The target is an HTH luxR-type domain-containing protein from Alphaproteobacteria, possibly just one domain of it: MTAQFALDESAGLKGQGNSVAGCARWPINLYDVMTPRQLEIMLLLCEGMVNKQIAYELDVSIATIKVHIRNAITRLGAKNRTNAVAIVAANSAIFRNAAG

The starting binder is a nanobody, numbered sequentially rather than by an antibody scheme: QVQLQESGGGLVQAGGSLRLSCVASGRTDGKYSTVWFRQAPGKERKFVAAILSRFTNYAESVKGRFTISRDNAKNTVHLQMNSLKPEDTAVYYCHSHFWRLDEDYWGKGTQVTVSS

Modelled complex:
């Protein structure tokens, strides 16, 4: 049961450069691309929070936040942090409204 | 050190409702976020709903029918599933990450079967 090796989340974004190369594809399901904790941090960045604020909000170290952001940038195939935030913001607007 | 246990699955007729629970036990102090996933036979595990620090999210296929909520006093996250369809048949898993521990956990899953 727990042997879920058939699914590898790291493969979900591998073709981003080409699978989204046809441009304006329908929004990526962000939970298929990055871990839930990476996505949560990226959503807080989209709210305009800086690393120190996120670390305080989640009660973790700034170093931990930086590691998760770096890993999220890689998972998204983004050029840099600014590009990663833009990708997440474009794909998260559909999902954010239920709570506020 | 933390254990997650799903409950509330079962067999239900199409159009019916079920309420799933994900109970966290062990050292659960601090903030945590929970995501429900489901896996139908022969299919990939798919996102269903999430309750995060400042957001909730739903897969498009369940939006308007499913509601995720949290009872902090009981360290429990619920997934209320209404207007169930045969397509909702799957094993449902909760996944929680505990920020202070910087650790995440999976439940063992609960079967939901929706008959026509």
């Amino acid at each position: 049961m727990t042997a879920q090796f058939a699914l590898d989340e790291s493969a979900g974004l591998k073709g981003q450069g080409n699978s989204v190369a046809g441009c304006a594809r329908w929004p990526i399901n962000l939970y298929d691309v990055m871990t839930p904790r990476q996505l949560e941090i990226m959503l807080l960045l989209c709210e305009g929070m800086v690393n120190k604020q996120i670390a305080y909000e989640l009660d973790v170290s700034i170093a931990t936040i930086k590691v998760h952001i770096r890993n999220a940038i890689t998972r998204l195939g983004a050029k840099n942090r600014t590009n990663a935030v833009a990708i997440v913001a474009a794909n998260s607007a559909i999902f954010r409204n239920a709570a506020g | 050190q933390v254990q997650l246990q799903e409950s509330g699955g079962g067999l239900v007729q199409a159009g019916g409702s079920l309420r799933l629970s994900c109970v966290a036990s062990g050292r659960t102090d601090g903030k945590y976020s929970t995501v429900w996933f489901r896996q139908a036979p022969g299919k990939e595990r798919k996102f269903v709903a999430a309750i995060l620090s400042r957001f909730t999210n739903y897969a498009e296929s369940v939006k308007g029918r499913f509601t995720i909520s949290r009872d902090n006093a009981k360290n429990t996250v619920h997934l209320q599933m209404n207007s169930l369809k045969p397509e909702d048949t799957a094993v449902y898993y909760c996944h929680s990450h505990f920020w202070r521990l910087d650790e995440d956990y999976w439940g063992k899953g609960t079967q939901v079967t929706v008959s026509s």

All structures here are models, and every effect on binding is computed from them rather than measured.

## Candidate 1

The swaps are V35N/A50G/S53N. The binder's V35 rests on target Y31 and P36, A50 also touches Y31, and S53 hydrogen-bonds to target E40 through both backbone and side chain.

Predicted binding is reduced, so the starting design remains the parent. The binder shifts, N35 and G50 make little contact, and N53 bonds to target E57 instead of E40. Giving up both nonpolar packing and the E40 bonds probably costs more than the new bond returns.

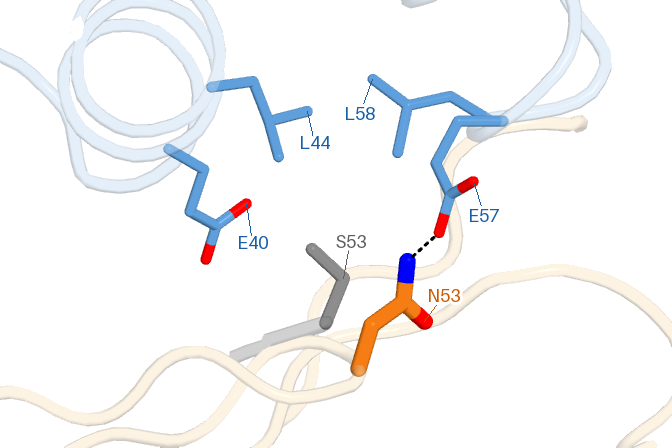
S53N near target E40, L44, E57 and L58, with the old side chain gray, the new one orange and target residues blue. Throughout, dashed lines are the polar contacts of just the one model drawn; the text follows the consensus of the predictions, so the two can differ.

## Candidate 2

V35I/S53R/R100D revisits two of those positions and reverses the charge of binder R100, which forms a salt bridge with target D59.

This candidate scores below the parent. I35 keeps the valine's partners, while R53 retains only the backbone bond to target E40 and leans on L58. D100 hardly reaches D59, as one might expect of two acids.

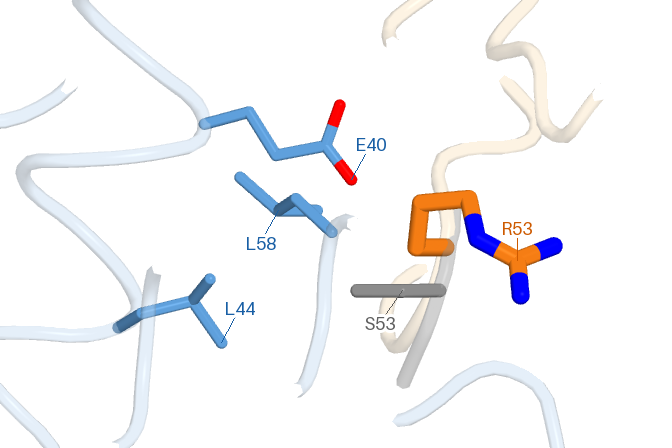
S53R with target E40, L44 and L58.

## Candidate 3

W99F/D104W alters CDR3. The binder's W99 lies against target R37, E40, I41, L58 and V60 and hydrogen-bonds to E40, while its D104 pairs with R37.

Predicted binding falls sharply, and the model finds no reliable placement for the binder. Phenylalanine lacks the indole's breadth and NH donor, and tryptophan cannot form a salt bridge, so either loss could matter.

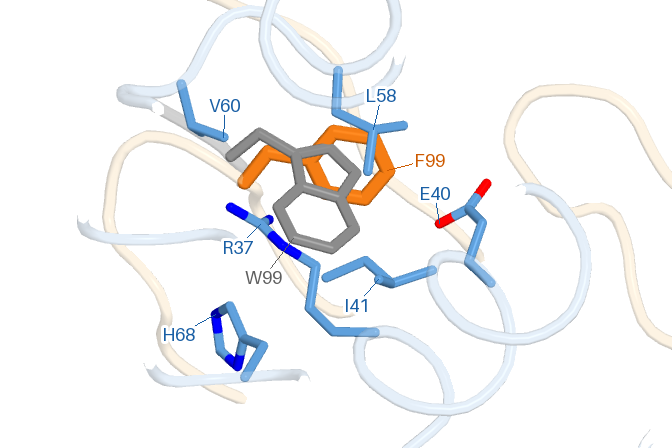
W99F with target R37, E40, I41, L58, V60 and H68.

## Candidate 4

In F55W/T56V/L101D, the outgoing F55 of CDR2 covers target L43, L44 and E47. T56 only brushes the target's C-terminal tail, and L101 has no consistent partner.

The trio is predicted to boost binding and becomes the parent. W55 covers the same residues, V56 stays peripheral, and the backbone of D101 bonds to target R37. A broader ring may suit the leucine pair, and an acid may be welcome near R37, but the contributions cannot be separated.

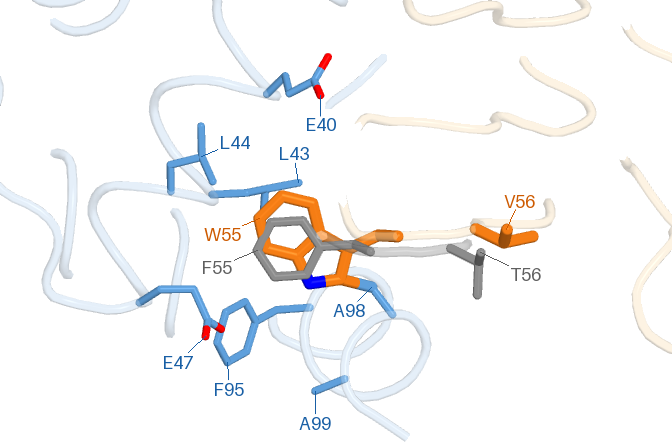
F55W and T56V with target E40, L43, L44, E47, F95, A98 and A99.

## Candidate 5

W55Y/N57F/H97R replaces the new tryptophan along with binder N57, which hydrogen-bonds to target Y31, and H97, which sits on target P36 and R37 and bonds to E40.

It scores far below the parent. Y55 adds hydrogen bonds to target L43 and E47, but F57 trades Y31 for F95 as the binder moves. R97 loses the E40 bond and puts a positive charge beside target R37, a likely source of repulsion.

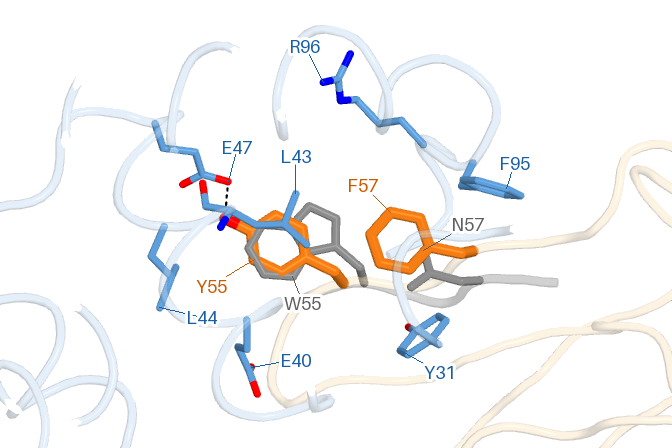
W55Y and N57F with target Y31, E40, L43, L44, E47, F95 and R96.

## Candidate 6

S33T/N57Y changes two hydrogen-bonding residues: binder S33 in CDR1, paired with target E40, and N57, paired with target Y31.

Predicted binding is improved, and both swaps carry forward. In an adjusted pose, Y57 nestles among target Y31, L39, I94 and F95, and the backbone of binder R54 bonds to that of target A98. T33 scarcely touches E40, so the gain plausibly comes from the nonpolar patch and the repositioned CDR2.

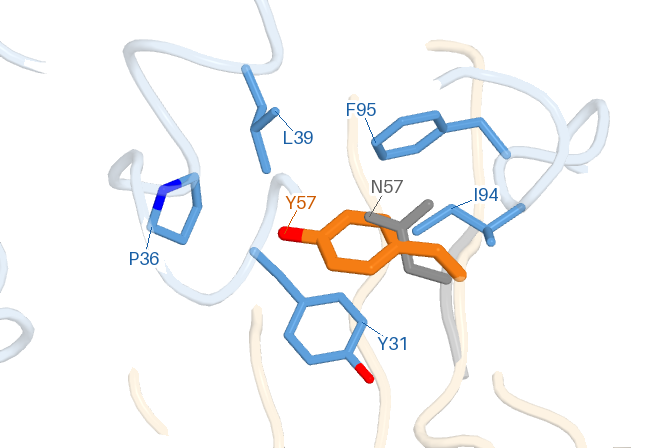
N57Y with target Y31, P36, L39, I94 and F95, the old binder laid onto the new pose.

## Candidate 7

Next is K31R/R54L/W55F. Binder K31 bonds to the backbone of target E57. R54 touches target L44, forms a salt bridge with E57 and holds A98 by its backbone, while W55 spans target L43, L44, E47, F95 and R96.

These swaps are predicted to diminish binding greatly. R31 keeps its bond, but L54 retains only L44, and F55 lets go of F95 and R96. Binder V56 also loses a backbone bond to R96, suggesting that CDR2 has loosened its grip on the tail.

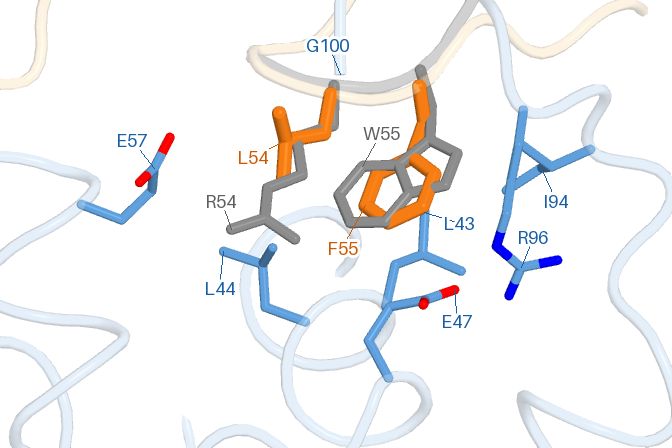
W55F and R54L with target L43, L44, E47, E57, I94, R96 and G100.

## Candidate 8

S53A/Y57A/Y58F removes the binder's S53 hydroxyl from target E40 and its Y57 ring from the patch around target Y31 and F95. Binder Y58 only grazes Y31.

This one scores above the parent and replaces it. A53 keeps the backbone bond to E40, A57 still touches target I94 and F95, and F58 barely reaches I94. Binder T33 now bonds to E40, and framework F47 meets I94. A large ring at 57 is evidently optional; removing it may let the neighbors settle closer.

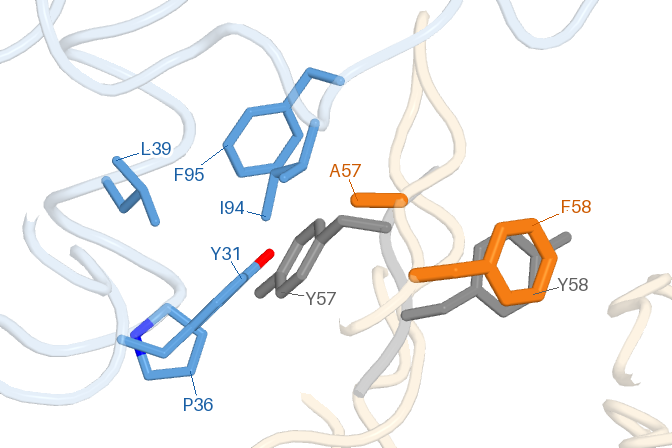
Y57A and Y58F with target Y31, P36, L39, I94 and F95.

## Candidate 9

H97Y/R100K/D101L stays within CDR3, where H97 bonds to target E40, R100 pairs with D59, and the D101 backbone bonds to R37.

Predicted binding is much reduced. K100 preserves the salt bridge, but Y97 gives up target P36 and E40 for a bond to H68, and L101 makes no lasting contact. Histidine may simply fit best between P36, R37 and E40, since arginine also lost that E40 bond.

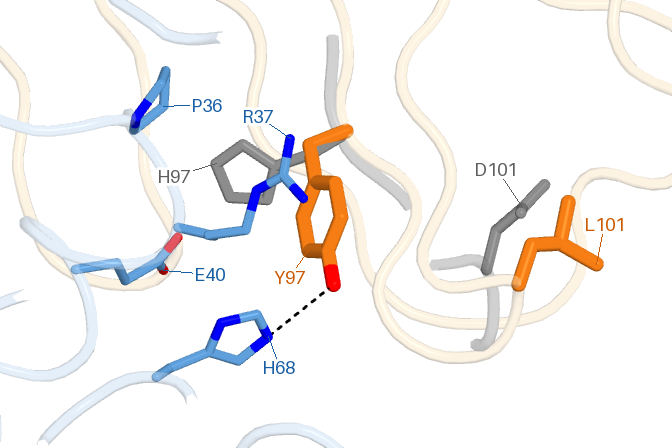
H97Y and D101L with target P36, R37, E40 and H68.

## Candidate 10

V35I/L52I/R54G acts on binder V35, over target Y31 and P36; L52, against target E40 and F95; and R54, the partner of target E57.

The result scores well below the parent. As the binder shifts, I35 loses Y31, I52 moves from F95 toward target L43 and L44, and binder A53 releases E40. Glycine cannot keep the salt bridge and may leave CDR2 too flexible.

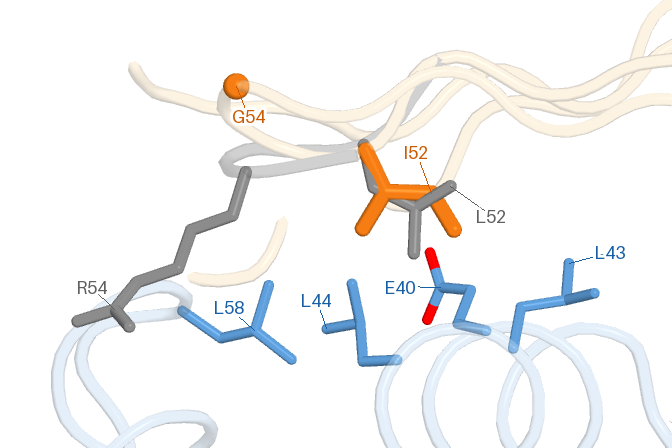
R54G and L52I with target E40, L43, L44 and L58, the old binder laid onto the new pose.

## Candidate 11

T33Y/R54L/W99M touches all three CDRs. Binder T33 and W99 both bond to target E40, W99 also covers the I41/L58/V60 patch, and R54 pairs with target E57.

Predicted binding drops steeply, with no trustworthy pose to inspect. Tyrosine may be too large beside E40, leucine lacks the arginine's charge, and methionine offers neither the indole's flat face nor its donor.

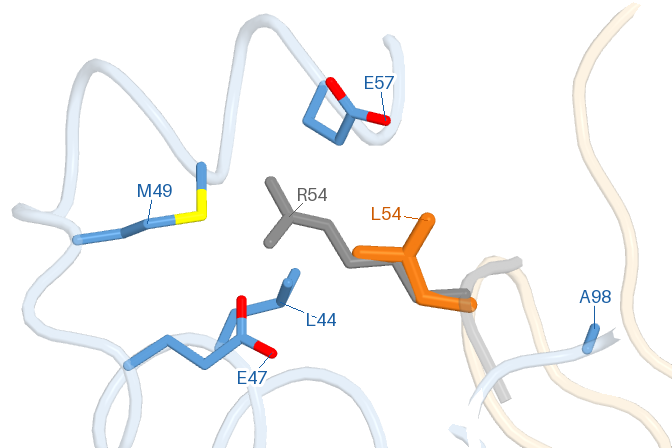
R54L with target L44, E47, M49, E57 and A98.

## Candidate 12

W55F/V56T/F58Y restores three starting residues. Binder W55 links the target's leucine pair to its tail, V56 bonds to the backbone of target R96 and touches A98, and F58 skims I94.

The reversal is predicted to diminish binding substantially. All three positions keep their partners, so their contacts do not explain the drop. Elsewhere, binder F47 and L52 lose target I94 and F95, perhaps reflecting a looser fit.

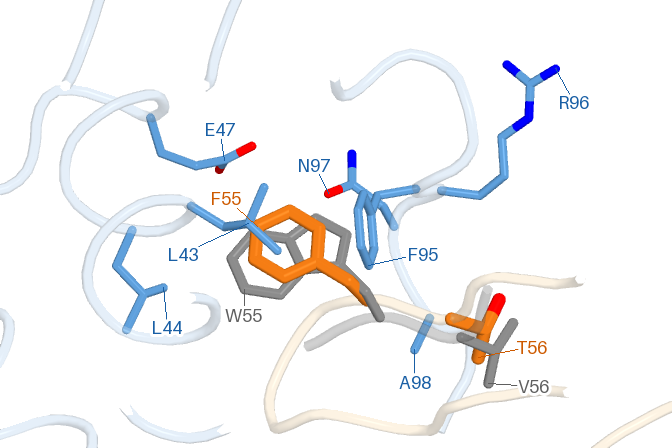
W55F and V56T with target L43, L44, E47, F95, R96, N97 and A98.

## Candidate 13

With L52I/R54K/R100F, the residues leaving are L52, on target E40 and F95, and the arginines paired with target E57 and D59.

It ranks far beneath the parent. I52 again loses F95, K54 turns to target E47, and F100 finds no partner. Binder K31 picks up an E57 salt bridge, but that apparently cannot offset losing D59 and the bond from binder T33 to E40.

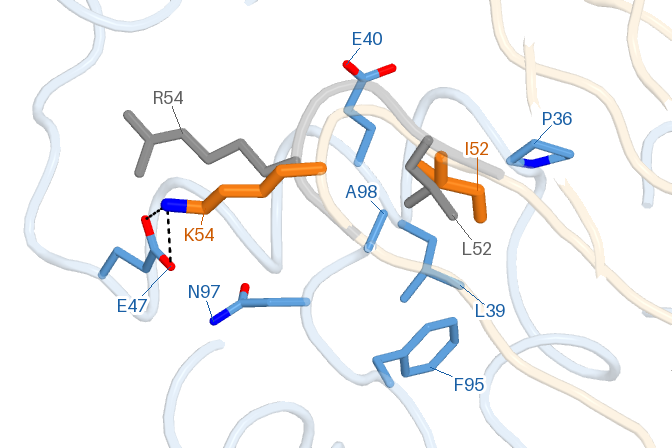
R54K and L52I with target P36, L39, E40, E47, F95, N97 and A98.

## Candidate 14

V56A/F58Y/D101E trims the valine lying on target A98, adds a hydroxyl to the ring near target I94, and lengthens the acid whose backbone bonds to target R37.

Predicted binding is reduced. A56 keeps the backbone bond to target R96 but no longer reaches A98, Y58 stays marginal, and E101 disengages. Thinner packing on the tail may contribute.

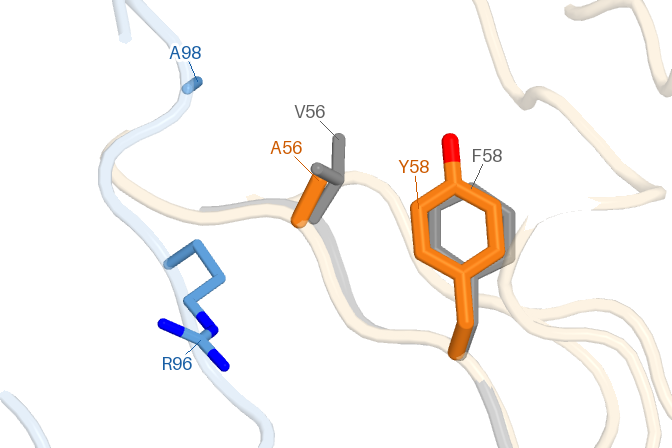
V56A and F58Y with target R96 and A98.

## Candidate 15

A57I/F58Y/F98Y enlarges binder A57, on target I94 and F95, and adds hydroxyls to F58, near I94, and F98, whose backbone bonds to target R37.

This scores far below the parent. I57 reaches target Y31 and L39 but loses I94, Y58 barely touches Y31, and Y98 drops its bond. Binder V35, F47 and L52 each lose a contact. Tyrosine was accepted at 57, so branching is a likelier problem there than size alone.

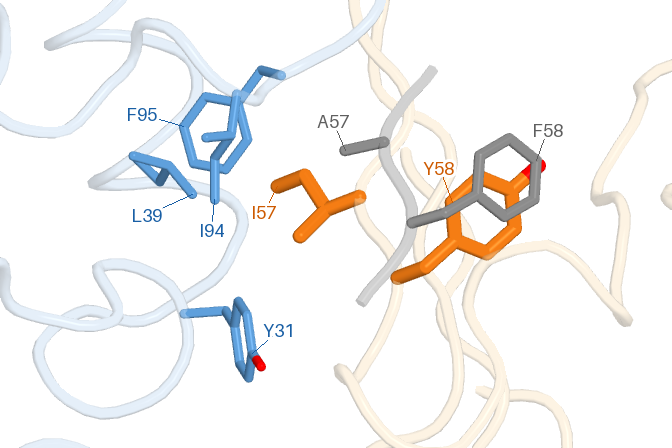
A57I and F58Y with target Y31, L39, I94 and F95.

## Candidate 16

V35W/L52A/D101S adds bulk over target Y31 and P36, removes it beside target E40 and F95, and neutralizes the residue bonded to target R37.

Predicted binding is heavily reduced. W35 extends to target L39, but A52 hardly touches E40 and S101 loses contact. In the shifted pose, binder A53 leaves E40 and W55 leaves L44, so the redistributed bulk probably unseats CDR2.

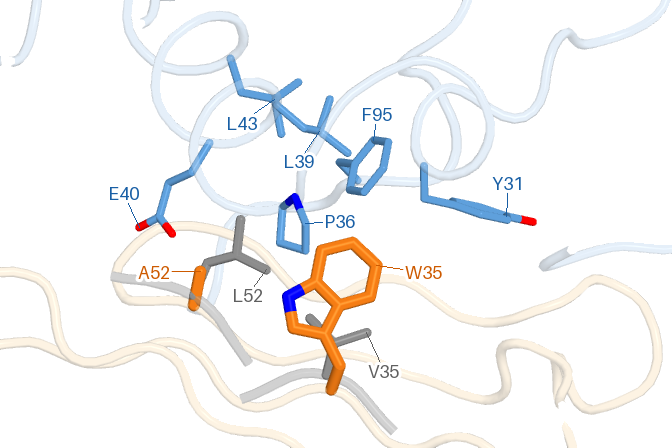
V35W and L52A with target Y31, P36, L39, E40, L43 and F95.

## Candidate 17

A57I/R100L/D104E replaces the alanine against target I94 and F95, plus the binder's salt-bridge partners for target D59 and R37.

The set is predicted to diminish binding severely, and no dependable pose emerges. Leucine cannot pair with D59, and the longer glutamate might misplace its charge, though neither idea can be checked structurally.

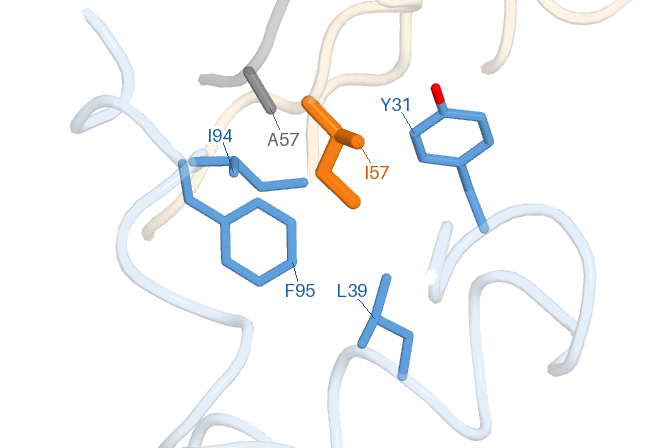
A57I with target Y31, L39, I94 and F95.

## Candidate 18

In T28I/T33S/A53S, binder T28 has no regular contact, T33 bonds to target E40, and A53 does so only through its backbone.

Predicted binding is improved, making this the parent. S33 keeps its bond, S53 restores a side-chain bond to E40, and I28 stays clear of the target. Binder D102 engages target R37 and H68, although D101 loses its backbone bond. The extra hydroxyl at E40 is a plausible contributor, but is not tested alone.

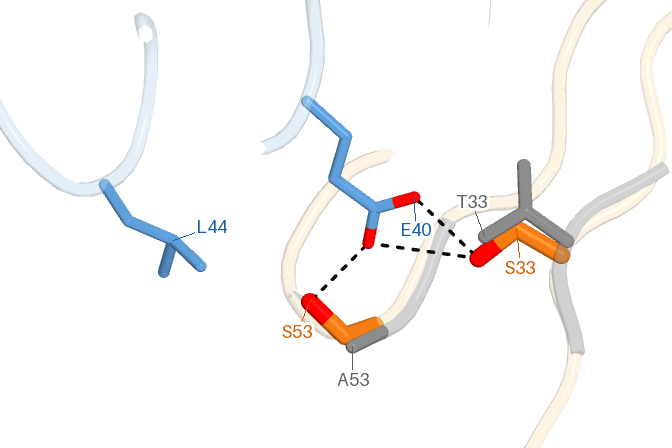
A53S and T33S with target E40 and L44.

## Candidate 19

V35M/R54H/D104Q changes the valine on target Y31 and P36, the arginine paired with target E57, and the aspartate paired with target R37.

Predicted binding is far lower. M35 keeps its partners, but H54 offers E57 a hydrogen bond in place of the salt bridge, and Q104 leaves R37. Framework F37 and F47 also lose packing. The missing charge pairs are a likely cost.

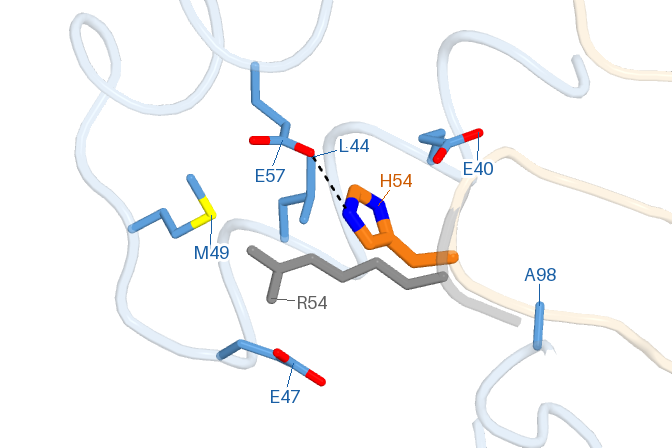
R54H with target E40, L44, E47, M49, E57 and A98.

## What the target wants

Candidate 18 is the best design, scoring far above the start with a confidently modelled interface. Its net swaps are T28I/F55W/T56V/N57A/Y58F/L101D.

Its sequence: QVQLQESGGGLVQAGGSLRLSCVASGRIDGKYSTVWFRQAPGKERKFVAAILSRWVAFAESVKGRFTISRDNAKNTVHLQMNSLKPEDTAVYYCHSHFWRDDEDYWGKGTQVTVSS

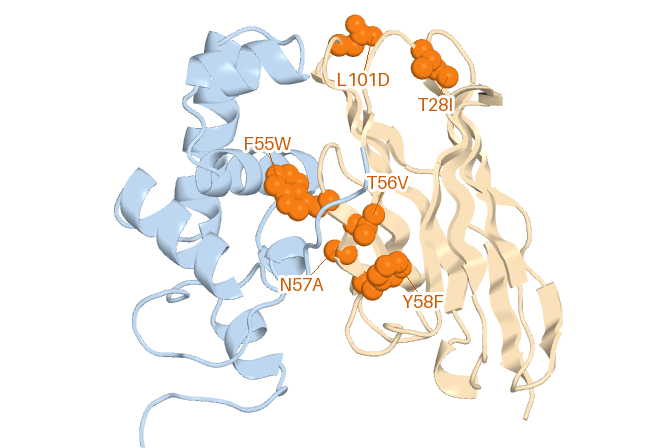
The whole final complex, target pale blue and binder pale orange, with side chains that differ from the start as orange spheres.

Because swaps always come in groups, these preferences are inferences. The predictions favor surrounding target E40 with compact hydrogen-bond donors, namely binder S33, S53 and H97. They favor tryptophan at 99, against target I41 and L58, and at 55, between the L43/L44 pair and the tail.

The favored charges are complementary: binder R54 for target E57, R100 for D59, and D102 and D104 for R37, with another aspartate nearby at 101. Along the nonpolar surface formed by target Y31, P36, I94 and F95, modest side chains fare best at binder V35, L52 and A57, backed by framework F37 and F47. Binder R54 and V56 hold the tail through backbone bonds, and phenylalanine is preferred at neighboring 58.

The predictions argue against shrinking either tryptophan, replacing R54 or R100, placing a positive charge beside target R37, enlarging binder V35, or putting isoleucine at 52 or 57.